Client: The target is a VapC family toxin of a type II toxin-antitoxin system, from Candidatus Thioglobus; the sequence may be a single domain of it.

Target sequence: MVIALFDTNILIDYLNGRAEAKDTIERYDQIAISIISYMEVMVGVDQNNKKSVEDFLNSFQIFNFDEKMADEIVSARTSLSIKLPDAIILATARKYKATLITRNYKDFPENIKGVVIPYQLEN

Starting binder, a 63-residue minibinder: MNEKFKAQFENLMGLLDKLADKFGSEDFKEFKEFLKKKKEEGEDPFELFKEFAEFLEEMRDKF

Every structure and every binding call here is a prediction read from a modelled interface; nothing is measured.

How does binding shift, if at all, with the Gln8Asn + Gly14Lys variant of this binder?

Consultant: It shifts upward, by prediction, and both substitutions carry forward. They sit in helix 1. Gln8 touches the target's Ile35 and Asn64 and hydrogen-bonds to the backbone of its Phe65; Asn8 keeps the two contacts but bonds to Asn64 instead. Gly14 hardly reaches the target's Glu67, while Lys14 rests against it. Opposite charges probably help there, though the two changes aren't tested apart.

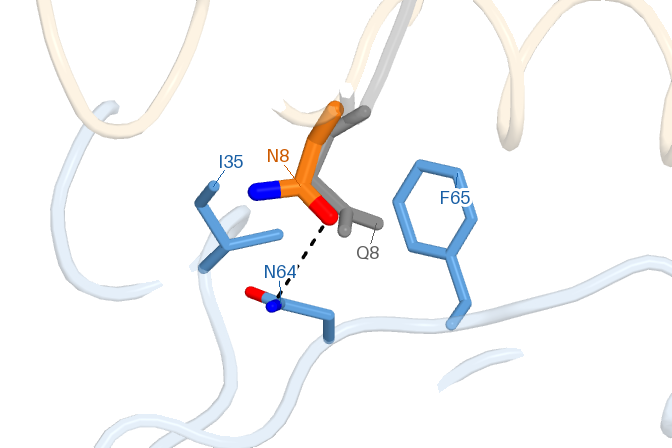
Gln8Asn in close-up, old side chain gray and new one orange, with the target's Ile35, Asn64 and Phe65 in blue. Here and below, any dashes link polar atoms that lie close in one sampled model; the text counts only contacts that most of the models share.

Client: How does Phe31Leu + Leu56Val + Arg60Glu look for binding?

Consultant: Promising: predicted binding improves, and all three substitutions carry forward. Residue 31, in helix 2, has no steady target contact before or after. In helix 3, Val56 still covers the target's Leu84, Pro85 and Ile88, as Leu56 does. In the loop after it, Glu60 keeps Arg60's contacts with Lys83 and Pro85 and its backbone pairing with Leu84, and adds a salt bridge to Lys83. Swapping a like charge for an opposite one beside Lys83 is the likeliest gain, but the variant doesn't isolate it.

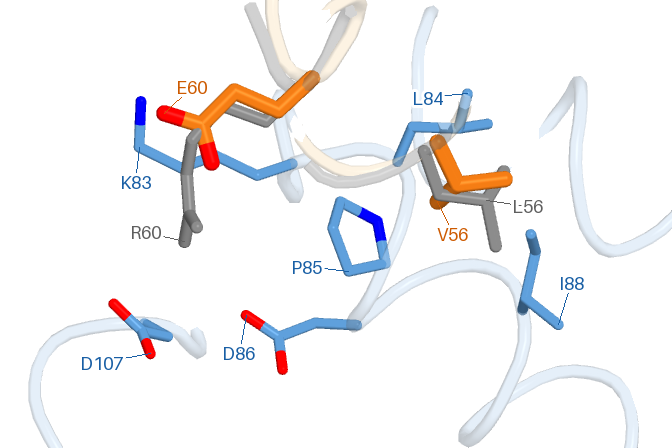
Arg60Glu and Leu56Val, with the target's Lys83, Leu84, Pro85, Asp86, Ile88 and Asp107.

Client: Is the Lys4Phe + Glu60Lys variant going to bind the target worse?

Consultant: Yes, worse, according to the model, so the best design so far stands. Near the start of helix 1, Lys4 lies against the target's Tyr38 and Ile62; Phe4 keeps Ile62 but trades Tyr38 for Ile35 and Asn64. Lys60 retains the contacts with Lys83 and Pro85 and the backbone pairing with Leu84, yet loses the salt bridge. Two positive charges now face each other, which probably hurts. How much Phe4 contributes is unclear.

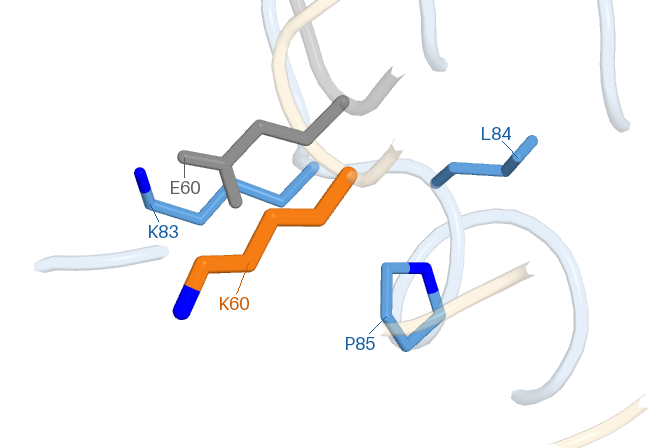
Glu60Lys, with the target's Lys83, Leu84 and Pro85.

Client: Does the Lys4Phe + Leu12Gly variant lose or gain affinity relative to the best design so far?

Consultant: It loses a great deal of predicted affinity, and neither substitution is kept. Leu12, in helix 1, lies against the target's Phe65. Gly12 has no side chain to offer and scarcely meets that ring, a likely reason for the drop. Phe4 again gives up Tyr38 for Ile35 while holding on to Ile62. Since the two changes come together, the loss can't be pinned on Gly12 alone.

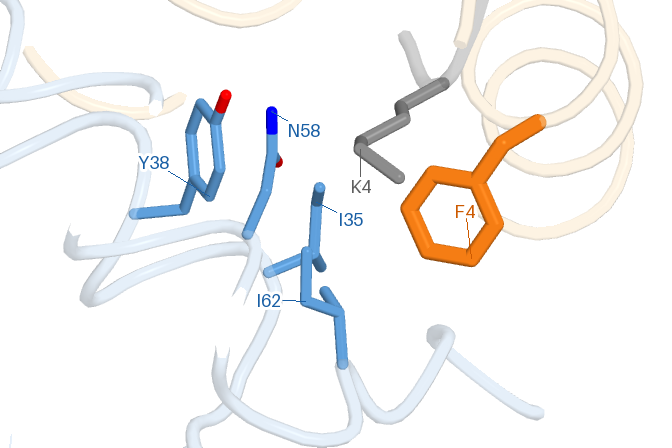
Lys4Phe, with the target's Ile35, Tyr38, Asn58 and Ile62.

Client: Should Asn8Ala + Phe49Met go into the affinity-maturation round?

Consultant: No; it seems to undermine binding in the prediction, and the best design so far is unchanged. Asn8 hydrogen-bonds to the target's Asn64 and to the backbone of Phe65. Ala8 can do neither with its side chain and only grazes that area, which likely costs something. In helix 3, Phe49 sits on Phe65; Met49 leaves it for Ile35 and Met39. Either change could be responsible.

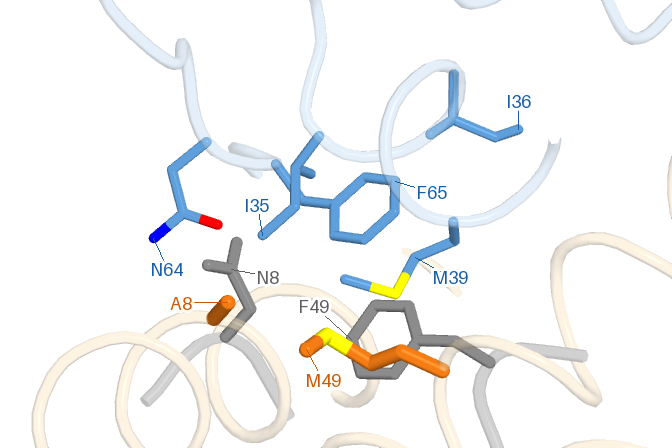
Phe49Met and Asn8Ala, with the target's Ile35, Ile36, Met39, Asn64 and Phe65.

Client: Hypothetically, would Lys22Gly + Phe49Leu make this binder worse at binding the target or better?

Consultant: Better, the model predicts, and both substitutions carry forward. Leu49 stays on the target's Phe65 and adds Met39, so a smaller greasy side chain appears to suit this spot. The other change is puzzling: Lys22, in helix 1, touches Ala70, Asp71 and Val74 and has a salt bridge to Asp71, nearly all of which Gly22 gives up. The contacts don't explain why that loss is tolerated. Elsewhere, Lys4 gains hydrogen bonds to Asn64 and to the backbone of Ile62.

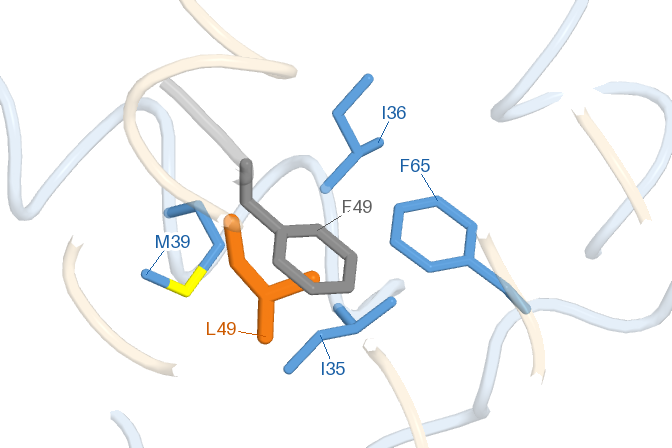
Phe49Leu, with the target's Ile35, Ile36, Met39 and Phe65.

Client: How does binding shift, if at all, with the Leu12Met + Glu60Ile variant?

Consultant: It shifts sharply downward in the prediction, so the best design so far remains. Met12 still covers the target's Phe65. Ile60 keeps its place against Lys83 and Pro85, and its backbone still pairs with Leu84, but an uncharged side chain can't form the salt bridge to Lys83. That probably matters, though it may not account for so large a drop. Lys4 also loses its contacts with Ile62.

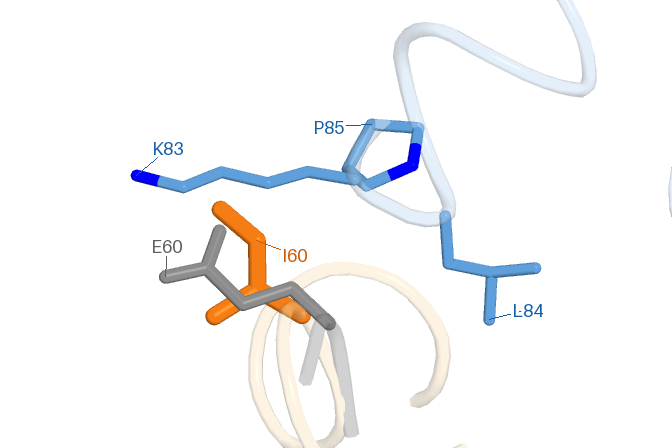
Glu60Ile, with the target's Lys83, Leu84 and Pro85.

Client: How does Leu15Ile + Phe46Leu + Phe52Tyr look for binding?

Consultant: Poor; predicted binding deteriorates badly, and nothing is carried forward. In the best design so far, Leu15 in helix 1 lies across the target's Phe65, Glu67, Ala70 and Ile73. In helix 3, Phe46 covers Met39 and Met42, and Phe52 covers Ile36, Phe65 and Ile88. The model can't place the new side chains reliably, so there are no new contacts to compare. Tyr52 would bring a polar hydroxyl to a greasy patch, one possible problem among three changes.

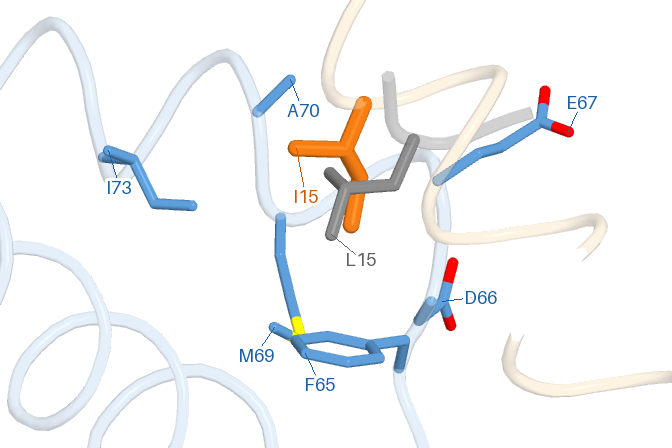
Leu15Ile, with the target's Phe65, Asp66, Glu67, Met69, Ala70 and Ile73.

Client: Is the Phe23His + Phe52His variant going to bind the target worse?

Consultant: Yes, much worse, by prediction, and the best design so far holds. Phe23, towards the end of helix 1, touches the target's Val74, Arg77, Thr78 and Leu84, while Phe52 sits among Ile36, Phe65 and Ile88. Again the model gives no dependable placement for the variant. Histidine is more polar than phenylalanine, so it likely suits these mostly greasy surroundings poorly, but the two positions can't be told apart here.

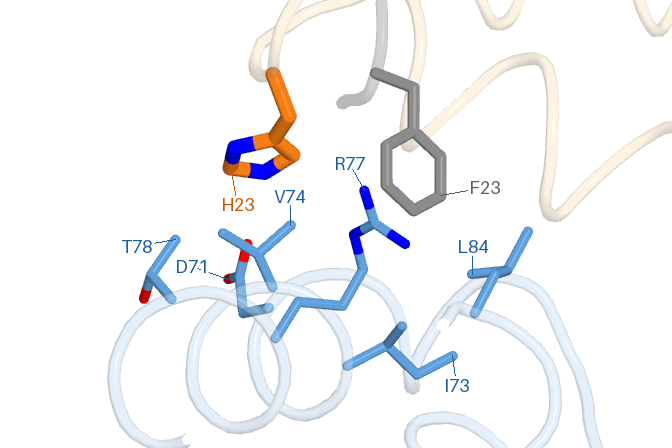
Phe23His, with the target's Asp71, Ile73, Val74, Arg77, Thr78 and Leu84.

Client: Does the Phe52Leu + Glu57Asp variant lose or gain affinity relative to the best design so far?

Consultant: It loses a lot of affinity in the prediction, so neither substitution is kept. Leu52 still reaches the target's Phe65 but no longer Ile36 or Ile88; it is probably too small to span all three. Glu57, also in helix 3, lies against Glu40 and Pro85 despite sharing Glu40's negative charge. Asp57 loses those contacts and keeps the unfavorable charge nearby. The shares of the two changes are unknown.

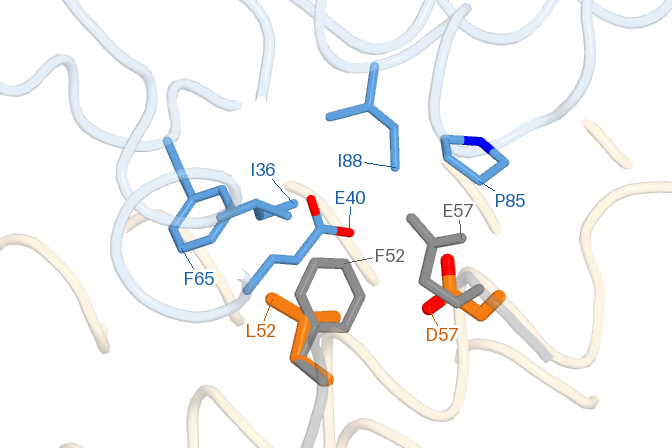
Phe52Leu and Glu57Asp, with the target's Ile36, Glu40, Phe65, Pro85 and Ile88.

Client: Should Lys4Phe + Glu54Ile go into the affinity-maturation round?

Consultant: Optional; predicted binding seems about the same, and the best design so far is retained without these changes. Phe4 gives up Lys4's hydrogen bonds to the target's Asn64 and the backbone of Ile62, but stays on Ile62 and adds Ile35. Greasy contact may offset the lost polar ones. In helix 3, Ile54 touches Val43 just as Glu54 does. An even result could also hide a small gain at one position and a small loss at the other.

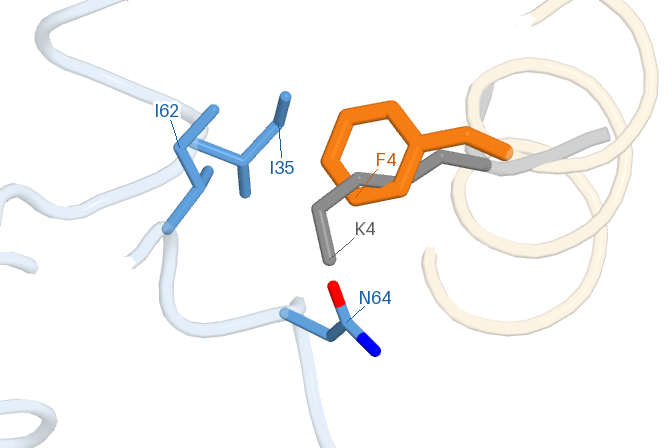
Lys4Phe, with the target's Ile35, Ile62 and Asn64.

Client: Hypothetically, would Leu49Val + Ala53Asp make this binder worse at binding the target or better?

Consultant: Worse, and by a wide margin in the prediction; the best design so far stays. Val49 holds the target's Met39 but no longer reaches Phe65. One turn along helix 3, Ala53 touches Met39 and Glu40. Asp53 loses Met39 and sets a negative charge beside Glu40, where repulsion is likely. Both changes look unhelpful, and the variant doesn't separate them.

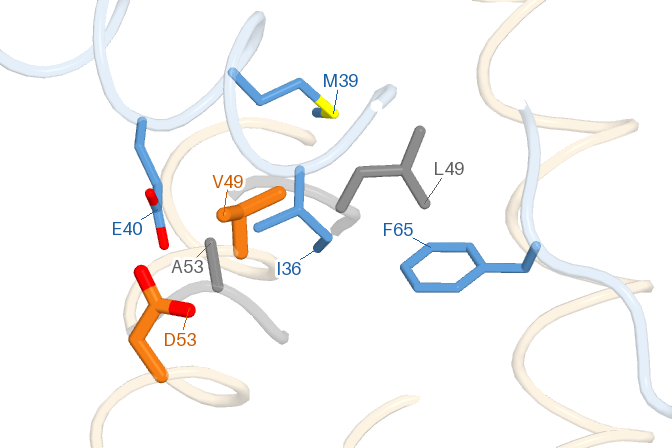
Ala53Asp and Leu49Val, with the target's Ile36, Met39, Glu40 and Phe65.

Client: How does binding shift, if at all, with the Met1Val + Phe5Met + Phe52Met variant?

Consultant: It shifts strongly downward, the model predicts, and none of the three is carried forward. Met1, in the loop before helix 1, touches the target's Tyr38 and Asn58; Val1 has no steady contact. Met5 keeps Ile35 but loses Phe5's hold on Tyr38. Met52 keeps Ile36 and Phe65 but not Ile88. Losing greasy contact at all three places probably adds up, with no way to rank them.

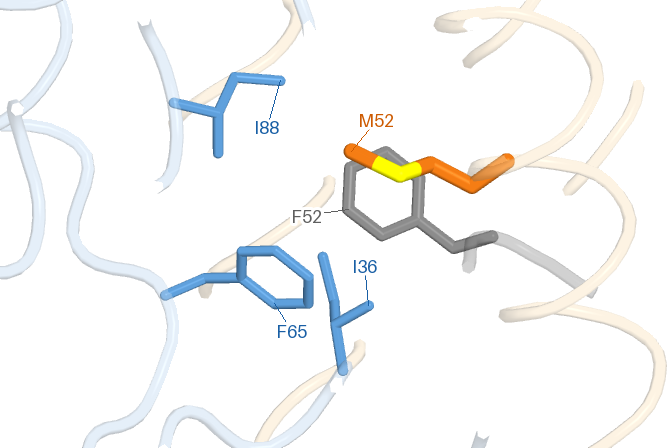
Phe52Met, with the target's Ile36, Phe65 and Ile88.

Client: How does Leu19Phe + Phe63Trp look for binding?

Consultant: Poor; predicted binding deteriorates, and the best design so far is unchanged. Leu19, in helix 1, lies on the target's Ala70 and Ile73; the bulkier Phe19 keeps Ile73 but swaps Ala70 for Leu84. Phe63, at the chain's end, touches Leu84, whereas Trp63 finds no steady contact. Extra size doesn't seem to pay at either site. Lys4 also loses its hydrogen bonds to Asn64 and the backbone of Ile62, so the cause stays open.

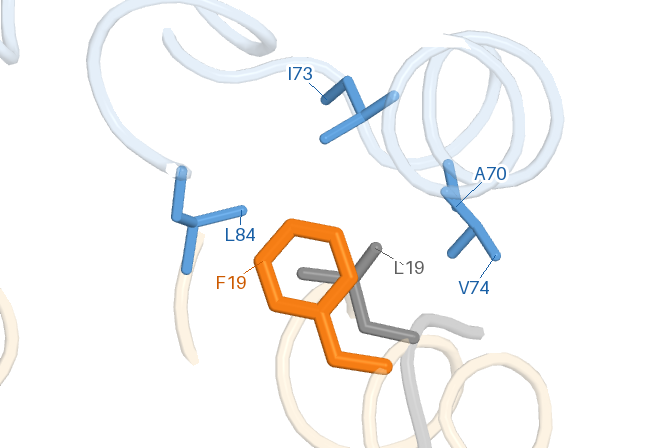
Leu19Phe, with the target's Ala70, Ile73, Val74 and Leu84.

Client: Is the Leu15Met + Lys18Phe + Phe46Ala variant going to bind the target worse?

Consultant: Yes, far worse, in the prediction, and all three substitutions are dropped. Met15 keeps the target's Phe65, Glu67 and Ile73 but loses Ala70. Phe18, also in helix 1, stays near Glu67 without Lys18's positive charge, and loses Ala70 too. Ala46 is left just brushing Met39, with Met42 out of contact. Ala46 is probably too small to replace the phenylalanine, but the others may share the blame.

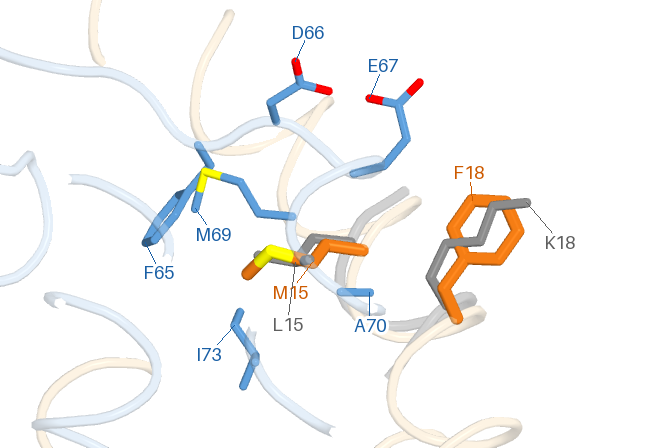
Leu15Met and Lys18Phe, with the target's Phe65, Asp66, Glu67, Met69, Ala70 and Ile73.

Client: Does the Val56Leu + Glu60Arg variant lose or gain affinity relative to the best design so far?

Consultant: It loses affinity, by prediction, so Val56 and Glu60 stay. Leu56 touches the same target residues as Val56: Ile36, Leu84, Pro85 and Ile88. Arg60 gives up the salt bridge to Lys83 for new ones to Asp86 and Asp107, keeping its other contacts. Placing a positive charge against Lys83 may outweigh those new bridges, though Leu56 can't be cleared.

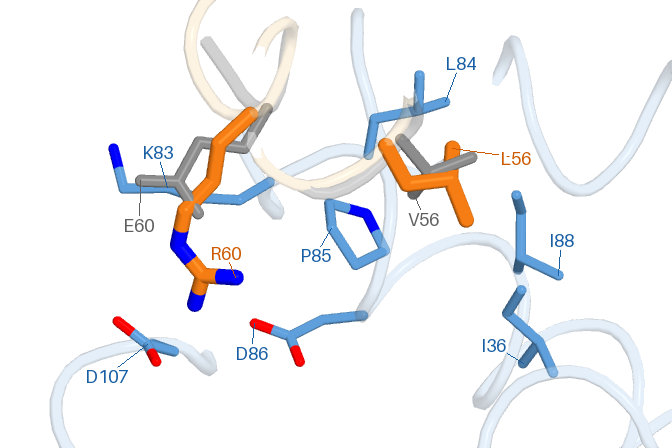
Glu60Arg and Val56Leu, with the target's Ile36, Lys83, Leu84, Pro85, Asp86, Ile88 and Asp107.

Client: Which design is the best overall?

Consultant: The Lys22Gly + Phe49Leu variant, which also carries Gln8Asn, Gly14Lys, Phe31Leu, Leu56Val and Arg60Glu. It is predicted to bind far better than the starting design.

Final sequence: MNEKFKANFENLMKLLDKLADGFGSEDFKELKEFLKKKKEEGEDPFELLKEFAEFVEEMEDKF

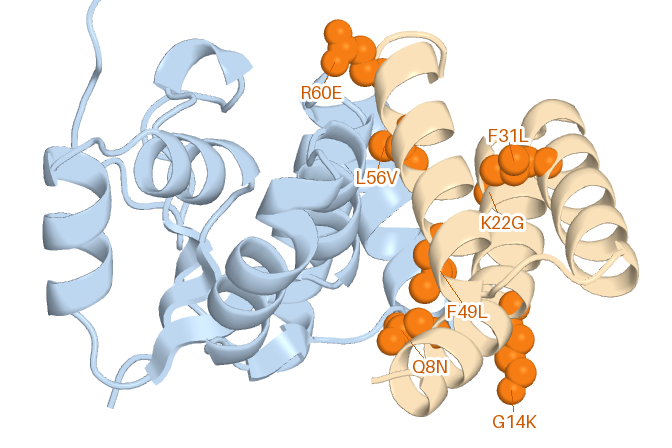
The whole final complex, target pale blue and binder pale orange, with side chains that differ from the start as orange spheres.

Client: What does this target want from a binder?

Consultant: The predictions favor a greasy core with charges matched at its edges. Phe52 is the clearest anchor, on the target's Ile36, Phe65 and Ile88: Tyr, His, Leu and Met all accompany large losses there, though always alongside other changes. Phe46, on Met39 and Met42, and Phe23, near Val74 and Leu84, also look best left as large aromatics. Leu12 and Leu15 serve Phe65 and its neighbors, and no replacement tried at either does well.

Position 49 appears to want a mid-sized greasy side chain: Leu sits in an improved variant, while Met and Val sit in weaker ones. At position 8, Asn's hydrogen bonding to Asn64 and Phe65 looks worth keeping over Ala.

At position 60, the predictions favor a negative side chain facing Lys83; Lys, Arg and Ile each appear in weaker variants. Near Glu67, lysines at 14 and 18 make sense, while a further negative charge near Glu40, as with Asp53, is best avoided. Position 4 is less settled, since Phe there comes with outcomes from even to far worse. Because every variant combines changes, these are leanings to test one substitution at a time.